# Reading the interface between a minibinder and KdsC

The starting design is a helical minibinder of 67 residues that lays its third helix against the target, with its first helix touching alongside. The target is KdsC, the 3-deoxy-D-manno-octulosonate 8-phosphate phosphatase of Gammaproteobacteria.

Target sequence: MAIPHIITDLGKRIQLLICDVDGVLTTGEIYLNNGDDEFKAFNVKDGLGIKLLMQNGIDVAVITARNSKVVARRMTELGVSHLYQGQQDKRLAYQELLTQLSLTSDHVAYVGDDLPDLAMMRESALGFAPADAVPLVRDQSDWALTACGGRGVVREIAHILLESQGKLDGIHAEYLNK

Starting binder sequence: SLEEHIARVRSILGRPVTPAFRAMLERALAALEAGKAKEALQLYKQYGIDHPNMPPGDRANYRELMS

In silico complex, binder last:
Amino acid sequence: MAIPHIITDLGKRIQLLICDVDGVLTTGEIYLNNGDDEFKAFNVKDGLGIKLLMQNGIDVAVITARNSKVVARRMTELGVSHLYQGQQDKRLAYQELLTQLSLTSDHVAYVGDDLPDLAMMRESALGFAPADAVPLVRDQSDWALTACGGRGVVREIAHILLESQGKLDGIHAEYLNK
Amino acid sequence: SLEEHIARVRSILGRPVTPAFRAMLERALAALEAGKAKEALQLYKQYGIDHPNMPPGDRANYRELMS
């Protein structure tokens, strides 16, 4: 994958990836019944992408407007400890997270698919959008991904960031030499 | 590197480009020299959105800019 020099330059200093859930980790579809059940489908390729990032010095956090037990379960399963649910104004969670981690936005990548994500995408060093993000969000992103929401978005970001930091070849070599 | 990208922008500025493309590159170069690479990238992206039918010479230079 050929990554432009300006993207790899911005990617070199990323220490945190912040993800939305719906339309990023999922397709944006929410399956509900007439009771209290909610179902979401997560992509397993994103799961490994998240683990590879965290194993290689790039932390992962999730900020979502909804409250969902299945999201909490998935993040626990992946070892993602920075989870902010029920965020009516995502900017507050964003600022709190950066303060907690002693980071500035210059070390942050943010991926979002809809209008509530714009402020953080624009403030962060790298704003990513899935291929099927809302048109304004895609246009205002720093890099529009080829993957659609729920279809390997975070895996693609992991490739970009790890390649930008010169880590991807070593990761691949480990797997090839098993 | 960022320095390699800045050199690329300066190289393209030395070529025959349209006035609109040149103006965008000059703004982007100022941003890059001020350490604001993200601003430069956003100028490139907005230019591509605003000029979907740019002349072939500008298109070739734009592809090089984004590579």

The binder covers two neighboring patches. At a helix near the target's N-terminus, binder L2 rests on target D9, binder H5 and L41 on target I6, and binder A37 on target L10. The other patch is more polar and centers on target D142. There, binder K38, Q42 and K45 make hydrogen bonds, many of them to the target's backbone, while binder I49 leans on target D139.

All structures and outcomes here come from computer predictions, not measurements. Each mutant is made from, and compared with, the current lead, meaning the best design so far. Mutations always refer to the binder.

## Helix 3 and the surface beneath it

Q: What happens to predicted binding of the target when the binder carries K45R?

A: Binding is predicted to stay level. Binder K45, in helix 3, hydrogen-bonds to the backbone of target R138 and S141 and to the S141 side chain. Arginine keeps those bonds, although it no longer lies snugly against target S141 and D142. Both side chains are long, positive hydrogen-bond donors, which may be why they are interchangeable here. The starting design remains the current lead.

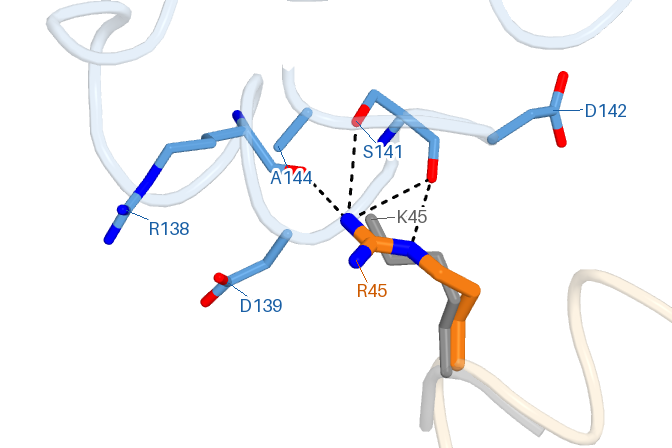
K45R near target R138, S141 and D142, with the old side chain in gray, the new one in orange and target residues in blue. Only one of the repeated predictions is pictured each time, with dashes for its possible hydrogen bonds; a bond that most other predictions lack is treated as absent in the text.

Q: After R8Q and K38R, is the binder expected to hold the target more or less avidly?

A: Less avidly, the prediction suggests. Binder R8, in helix 1, only grazes target H5, and glutamine makes no lasting contact there. At binder position 38, arginine keeps lysine's salt bridge to target D142 and its bonds to the backbone of M121 and S124. It also bonds to the backbone of target R122 and reaches L10 and A125. These contacts do not explain the decline, and neither mutation can be blamed alone. Both are dropped.

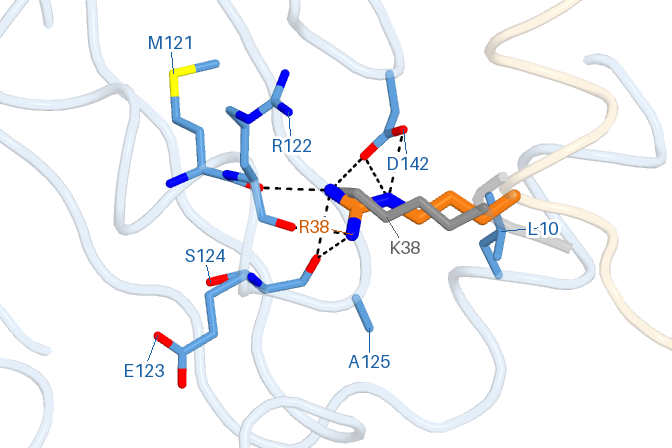
K38R among target L10, M121, R122, S124, A125 and D142.

Q: True or false: relative to the current lead, A37M is predicted to favor binding to the target.

A: True, and the predicted gain is large. Binder A37, in helix 3, touches only target L10, whereas methionine stretches across I6, D9 and L10. Its flexible, nonpolar chain probably fills space that alanine leaves empty. Helix 1 adjusts too: binder L2 leaves target D9, binder H5 and the S1 backbone hydrogen-bond to that aspartate, and binder H5 settles against the target's own H5. This mutant becomes the current lead.

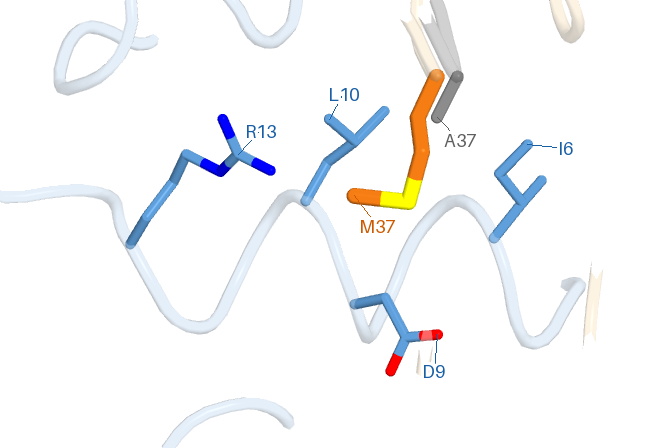
A37M beside target I6, D9, L10 and R13.

## The middle and far end of helix 3

Q: Would the Q46T mutant be a stronger or a weaker candidate for binding the target?

A: Neither; it is predicted to be equivalent. Binder Q46 only brushes target Q140, and the shorter threonine has no stable contact. Nearby, binder Q42 gains a hydrogen bond to the backbone of target Q140, while binder K45 trades a bond to the target D139 backbone for one to the S141 side chain. Position 46 seems to contribute little in this design, and the mutation is not kept.

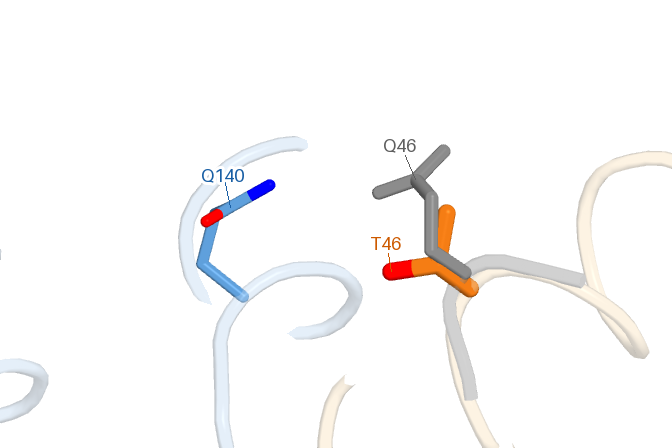
Q46T next to target Q140.

Q: What happens to modelled binding when the binder carries K45R and D50E?

A: Modelled binding improves. In the current lead, binder K45 bonds to the backbone of target D139 and S141. Arginine bonds to that of R138 and S141, and still rests on target D142. Binder Q42 and Q46 also gain bonds to the backbone of target Q140 and D139, respectively. Binder position 50 has no lasting contact as either aspartate or glutamate.

A better fit along the target's backbone may explain the gain, but the credit cannot be divided: K45R alone is neutral in the starting design, and D50E is not tested alone. Both join A37M in the current lead.

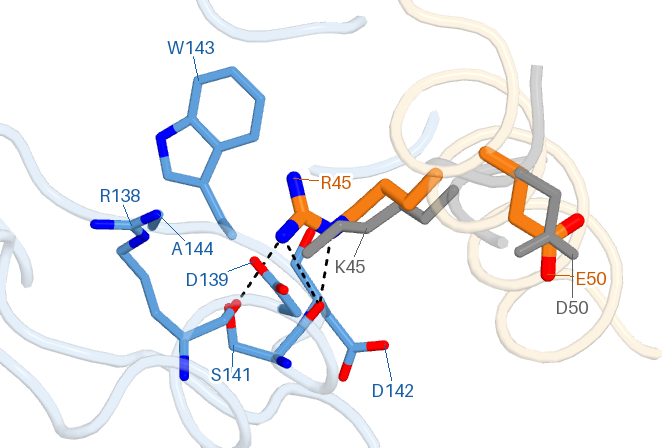
K45R and D50E, shown with target R138, D139, S141 and D142.

Q: After Y44F, does the modelled binder bind more or less avidly?

A: Apparently neither; predicted binding looks unchanged. With or without its hydroxyl, the ring at binder position 44 just skims target I6, so the hydroxyl seems dispensable. Binder K38 loses a hydrogen bond that it makes to the target R122 backbone in the current lead, at no evident cost. The lead keeps Y44.

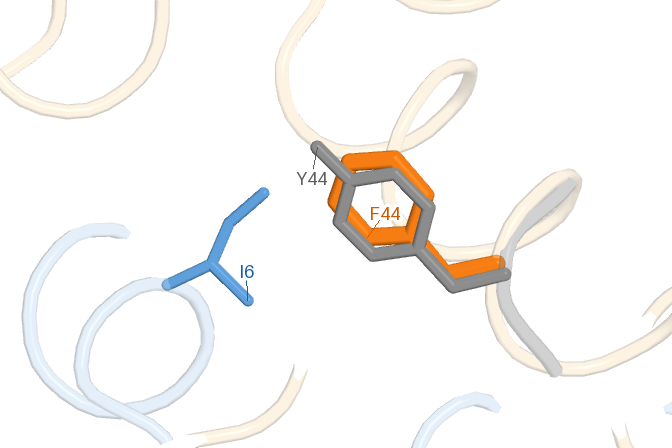
Y44F beside target I6.

Q: True or false: compared with the current lead, Q42M with Q46Y would favor predicted binding.

A: False; the pair is predicted to disfavor binding severely. Binder Q42 hydrogen-bonds to the backbone of target Q140 and S141 and to the D142 side chain. Methionine lies against the same residues but cannot replace those bonds. Tyrosine at binder position 46 exchanges a bond to the target D139 backbone for one to the Q140 side chain. Covering polar groups without satisfying them is a plausible cause, though the mutations' shares are unknown. Neither is kept.

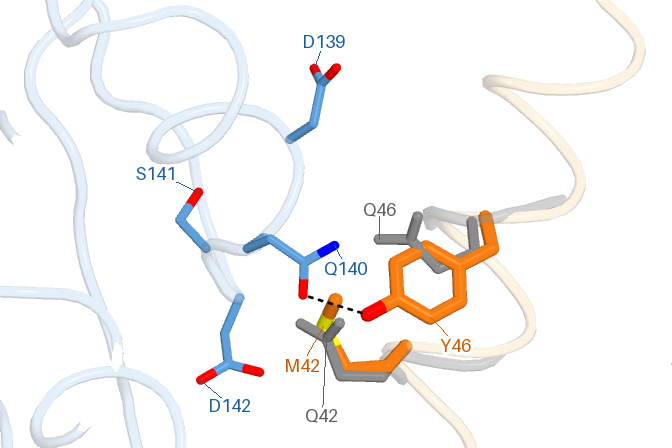
Q42M and Q46Y along target D139, Q140, S141 and D142.

## Around target I6 and D142

Q: Would the mutant with H5Y and L41I be a stronger or a weaker candidate for binding?

A: Weaker, according to the prediction. Tyrosine at binder position 5 keeps histidine's contacts with target H5, I6 and D9 and adds bonds to the target's backbone. Isoleucine at binder position 41 still touches target I6, I7 and D142 and now reaches L10. Elsewhere, binder M66 meets target P4, but binder M37 loses target D9 and binder K38 loses its bond to target R122. The contacts give no clear reason for the result, a reminder that a busier interface need not be a better one. The current lead stands.

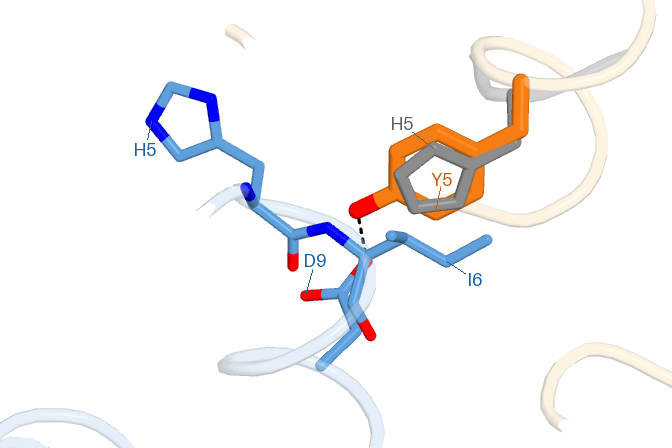
The binder's H5Y beside target H5, I6 and D9.

Q: What happens to computed binding when the binder carries K38E?

A: Computed binding deteriorates sharply. Binder K38 forms a salt bridge with target D142 and donates hydrogen bonds to the backbone of M121, R122 and S124. Glutamate cannot donate those bonds, and its negative charge would be expected to repel D142. The mutant cannot be placed reliably on the target, so this explanation rests on what lysine does. The lead retains K38.

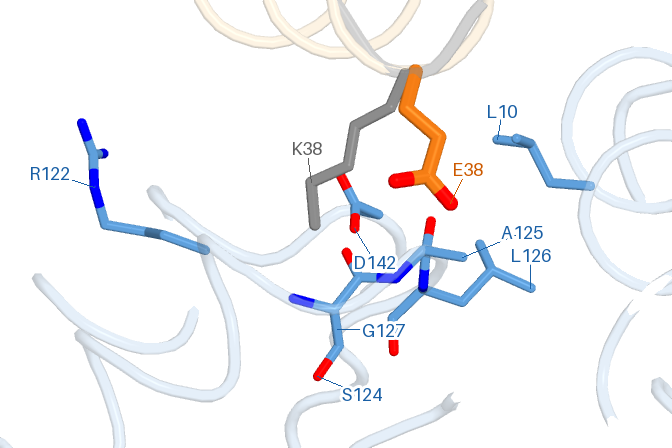
K38E superimposed on the current lead's pose, near target R122, S124, A125 and D142.

Q: After H5R and L41H, is the target predicted to be bound more or less avidly?

A: Far less avidly, the prediction indicates. Arginine at binder position 5 still touches target I6, but gives up target H5 and the hydrogen bond to D9. Histidine at binder position 41 keeps leucine's neighbors and adds a bond to the target D142 backbone, yet it sets a polar ring against the nonpolar target I6 and I7. Either change could be costly, and both are discarded.

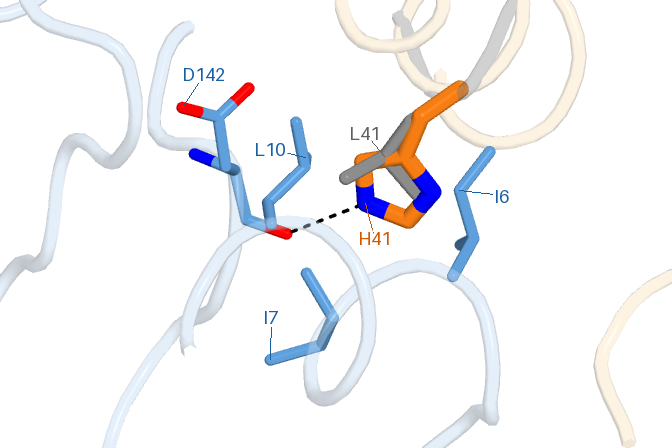
L41H among target I6, I7, L10 and D142.

Q: True or false: relative to the current lead, M37Y is expected to favor binding.

A: False; it is expected to disfavor binding heavily. Where binder M37 fits closely over target I6, D9 and L10, tyrosine makes only glancing contact with I6, L10 and R13. Helix 1 returns to contacts like those at the start: binder S1 and H5 lose their bonds to target D9, and binder L2 takes their place. Alanine appears too short for this spot, and a rigid aromatic ring the wrong shape. M37 stays.

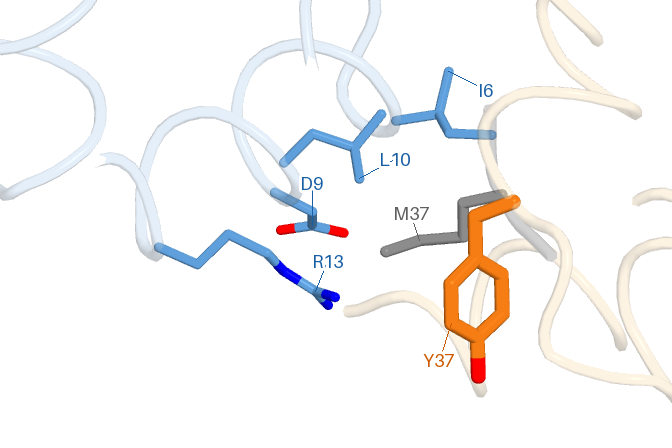
M37Y facing target I6, D9, L10 and R13.

## The flanks and center of the interface

Q: Would the mutant carrying Q46Y and S67V be a stronger or a weaker binding candidate?

A: Weaker, as modelled. Binder Q46 bonds to the backbone of target D139, while tyrosine here finds no steady partner. Binder residue 67, at the chain's end, bonds to target H5 backbone to backbone, and valine preserves that link. The lost glutamine bond is the likelier cause, though it is not isolated. That reading fits the neutral Q46T, made in a design that lacks the bond. Neither mutation is carried forward.

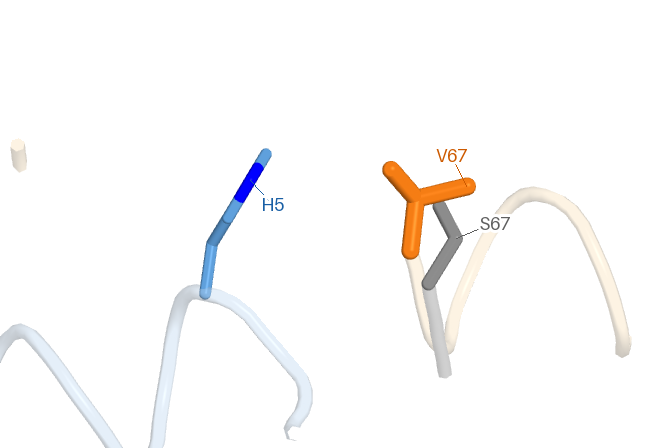
S67V next to target H5.

Q: What happens to predicted binding when the binder carries A40L and Y44T?

A: Binding is predicted to deteriorate. Binder A40 and Y44, both in helix 3, lie at the very edge of contact with target I6. Leucine now presses against it, while threonine falls out of reach. Leucine may crowd the site, or replacing the aromatic ring with a β-branched residue may unsettle the helix, but the contacts do not settle the matter. The current lead is unchanged.

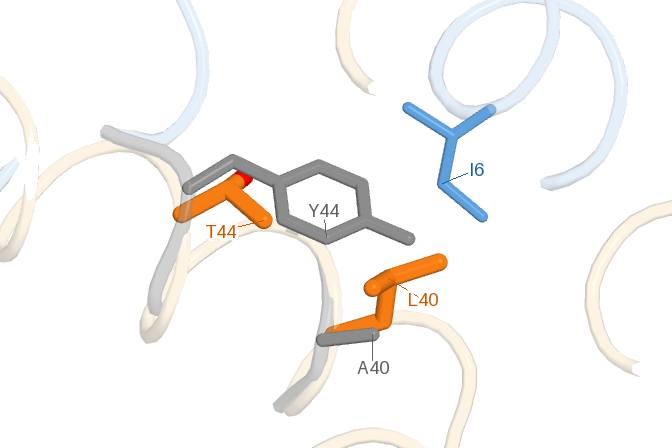
A40L and Y44T near target I6.

Q: After K38A and Q42E, is the binder expected to bind more or less avidly?

A: Much less avidly, by prediction. Binder K38 and Q42 both engage target D142 and the nearby backbone. Alanine removes the positive charge, and glutamate replaces a hydrogen-bond donor with a negative group. No dependable arrangement of the complex emerges, so the new contacts are unknown. The result agrees with K38E in suggesting that this patch needs donors and positive charge. Both mutations are left behind.

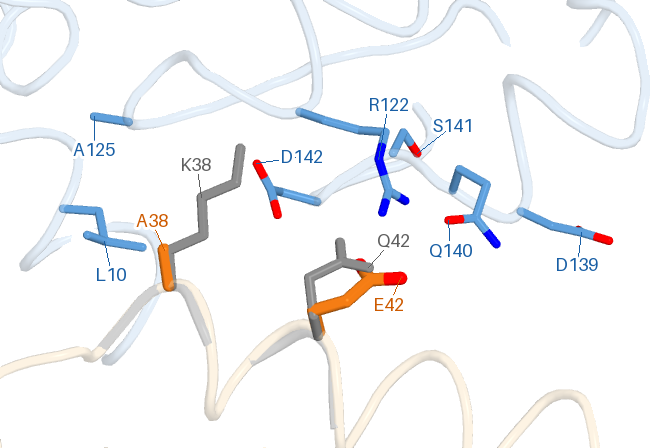
K38A and Q42E overlaid on the current lead's pose, with target R122, Q140, S141 and D142.

Q: True or false: against the current lead, L41Y would favor computed binding.

A: False; it disfavors computed binding. Tyrosine keeps the contacts of binder L41 with target I6, I7 and D142, reaches P4 and hydrogen-bonds to the D142 backbone. Meanwhile, binder R45 comes to rest on target S141, and binder Q42 loses its bond to the target Q140 backbone. The larger ring may disturb its neighbors more than its new contacts repay. The lead keeps L41.

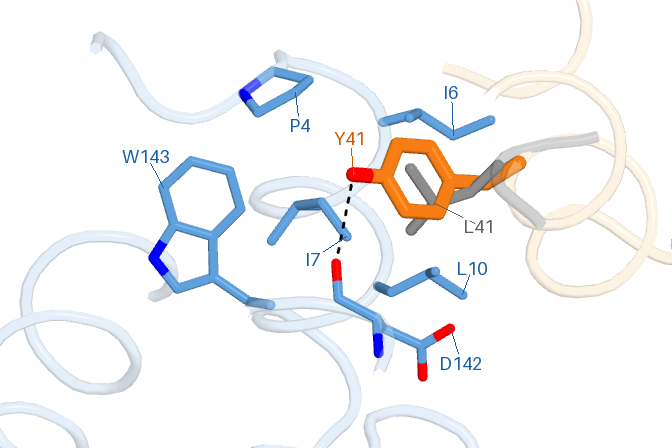
L41Y among target P4, I6, I7 and D142.

## The whole interface

The best design overall is the mutant carrying A37M, K45R and D50E. It is predicted to bind far better than the starting design, and its interface is modelled with confidence.

Final binder sequence: SLEEHIARVRSILGRPVTPAFRAMLERALAALEAGKMKEALQLYRQYGIEHPNMPPGDRANYRELMS

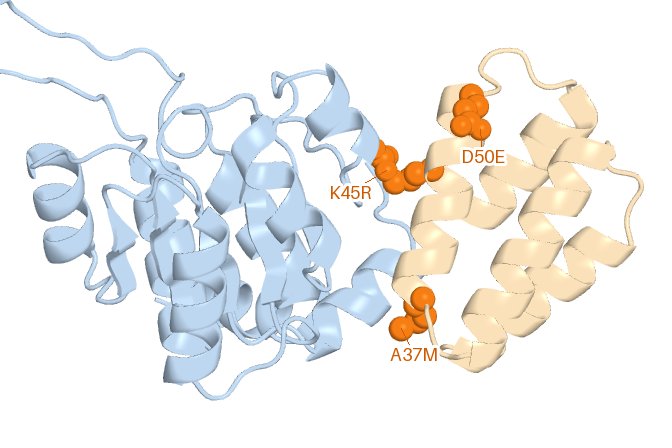
The final complex, with the target in pale blue, the binder in pale orange and the side chains changed by A37M, K45R and D50E as orange spheres.

What does KdsC want from a binder? Over target I6, I7 and L10, the predictions favor nonpolar side chains that fit without excess bulk. Methionine at binder position 37 gives the clearest gain from a single mutation, and leucine at 41 outperforms every mutant that replaces it. Histidine at binder position 5, bonded to target D9, is worth keeping, although it is only replaced alongside other mutations.

Around target D142, the predictions favor positive charge and hydrogen-bond donors that reach the target's backbone: on the binder, lysine at 38, glutamine at 42 and 46, and arginine or lysine at 45. The best design pairs R45 with E50, and its position 44 accepts either tyrosine or phenylalanine.

The predictions argue against a negative charge at binder position 38 and against tyrosine at 37 or 41. With less certainty, since the evidence comes from paired mutations, they also discourage removing the donor at 42 or placing tyrosine at 46.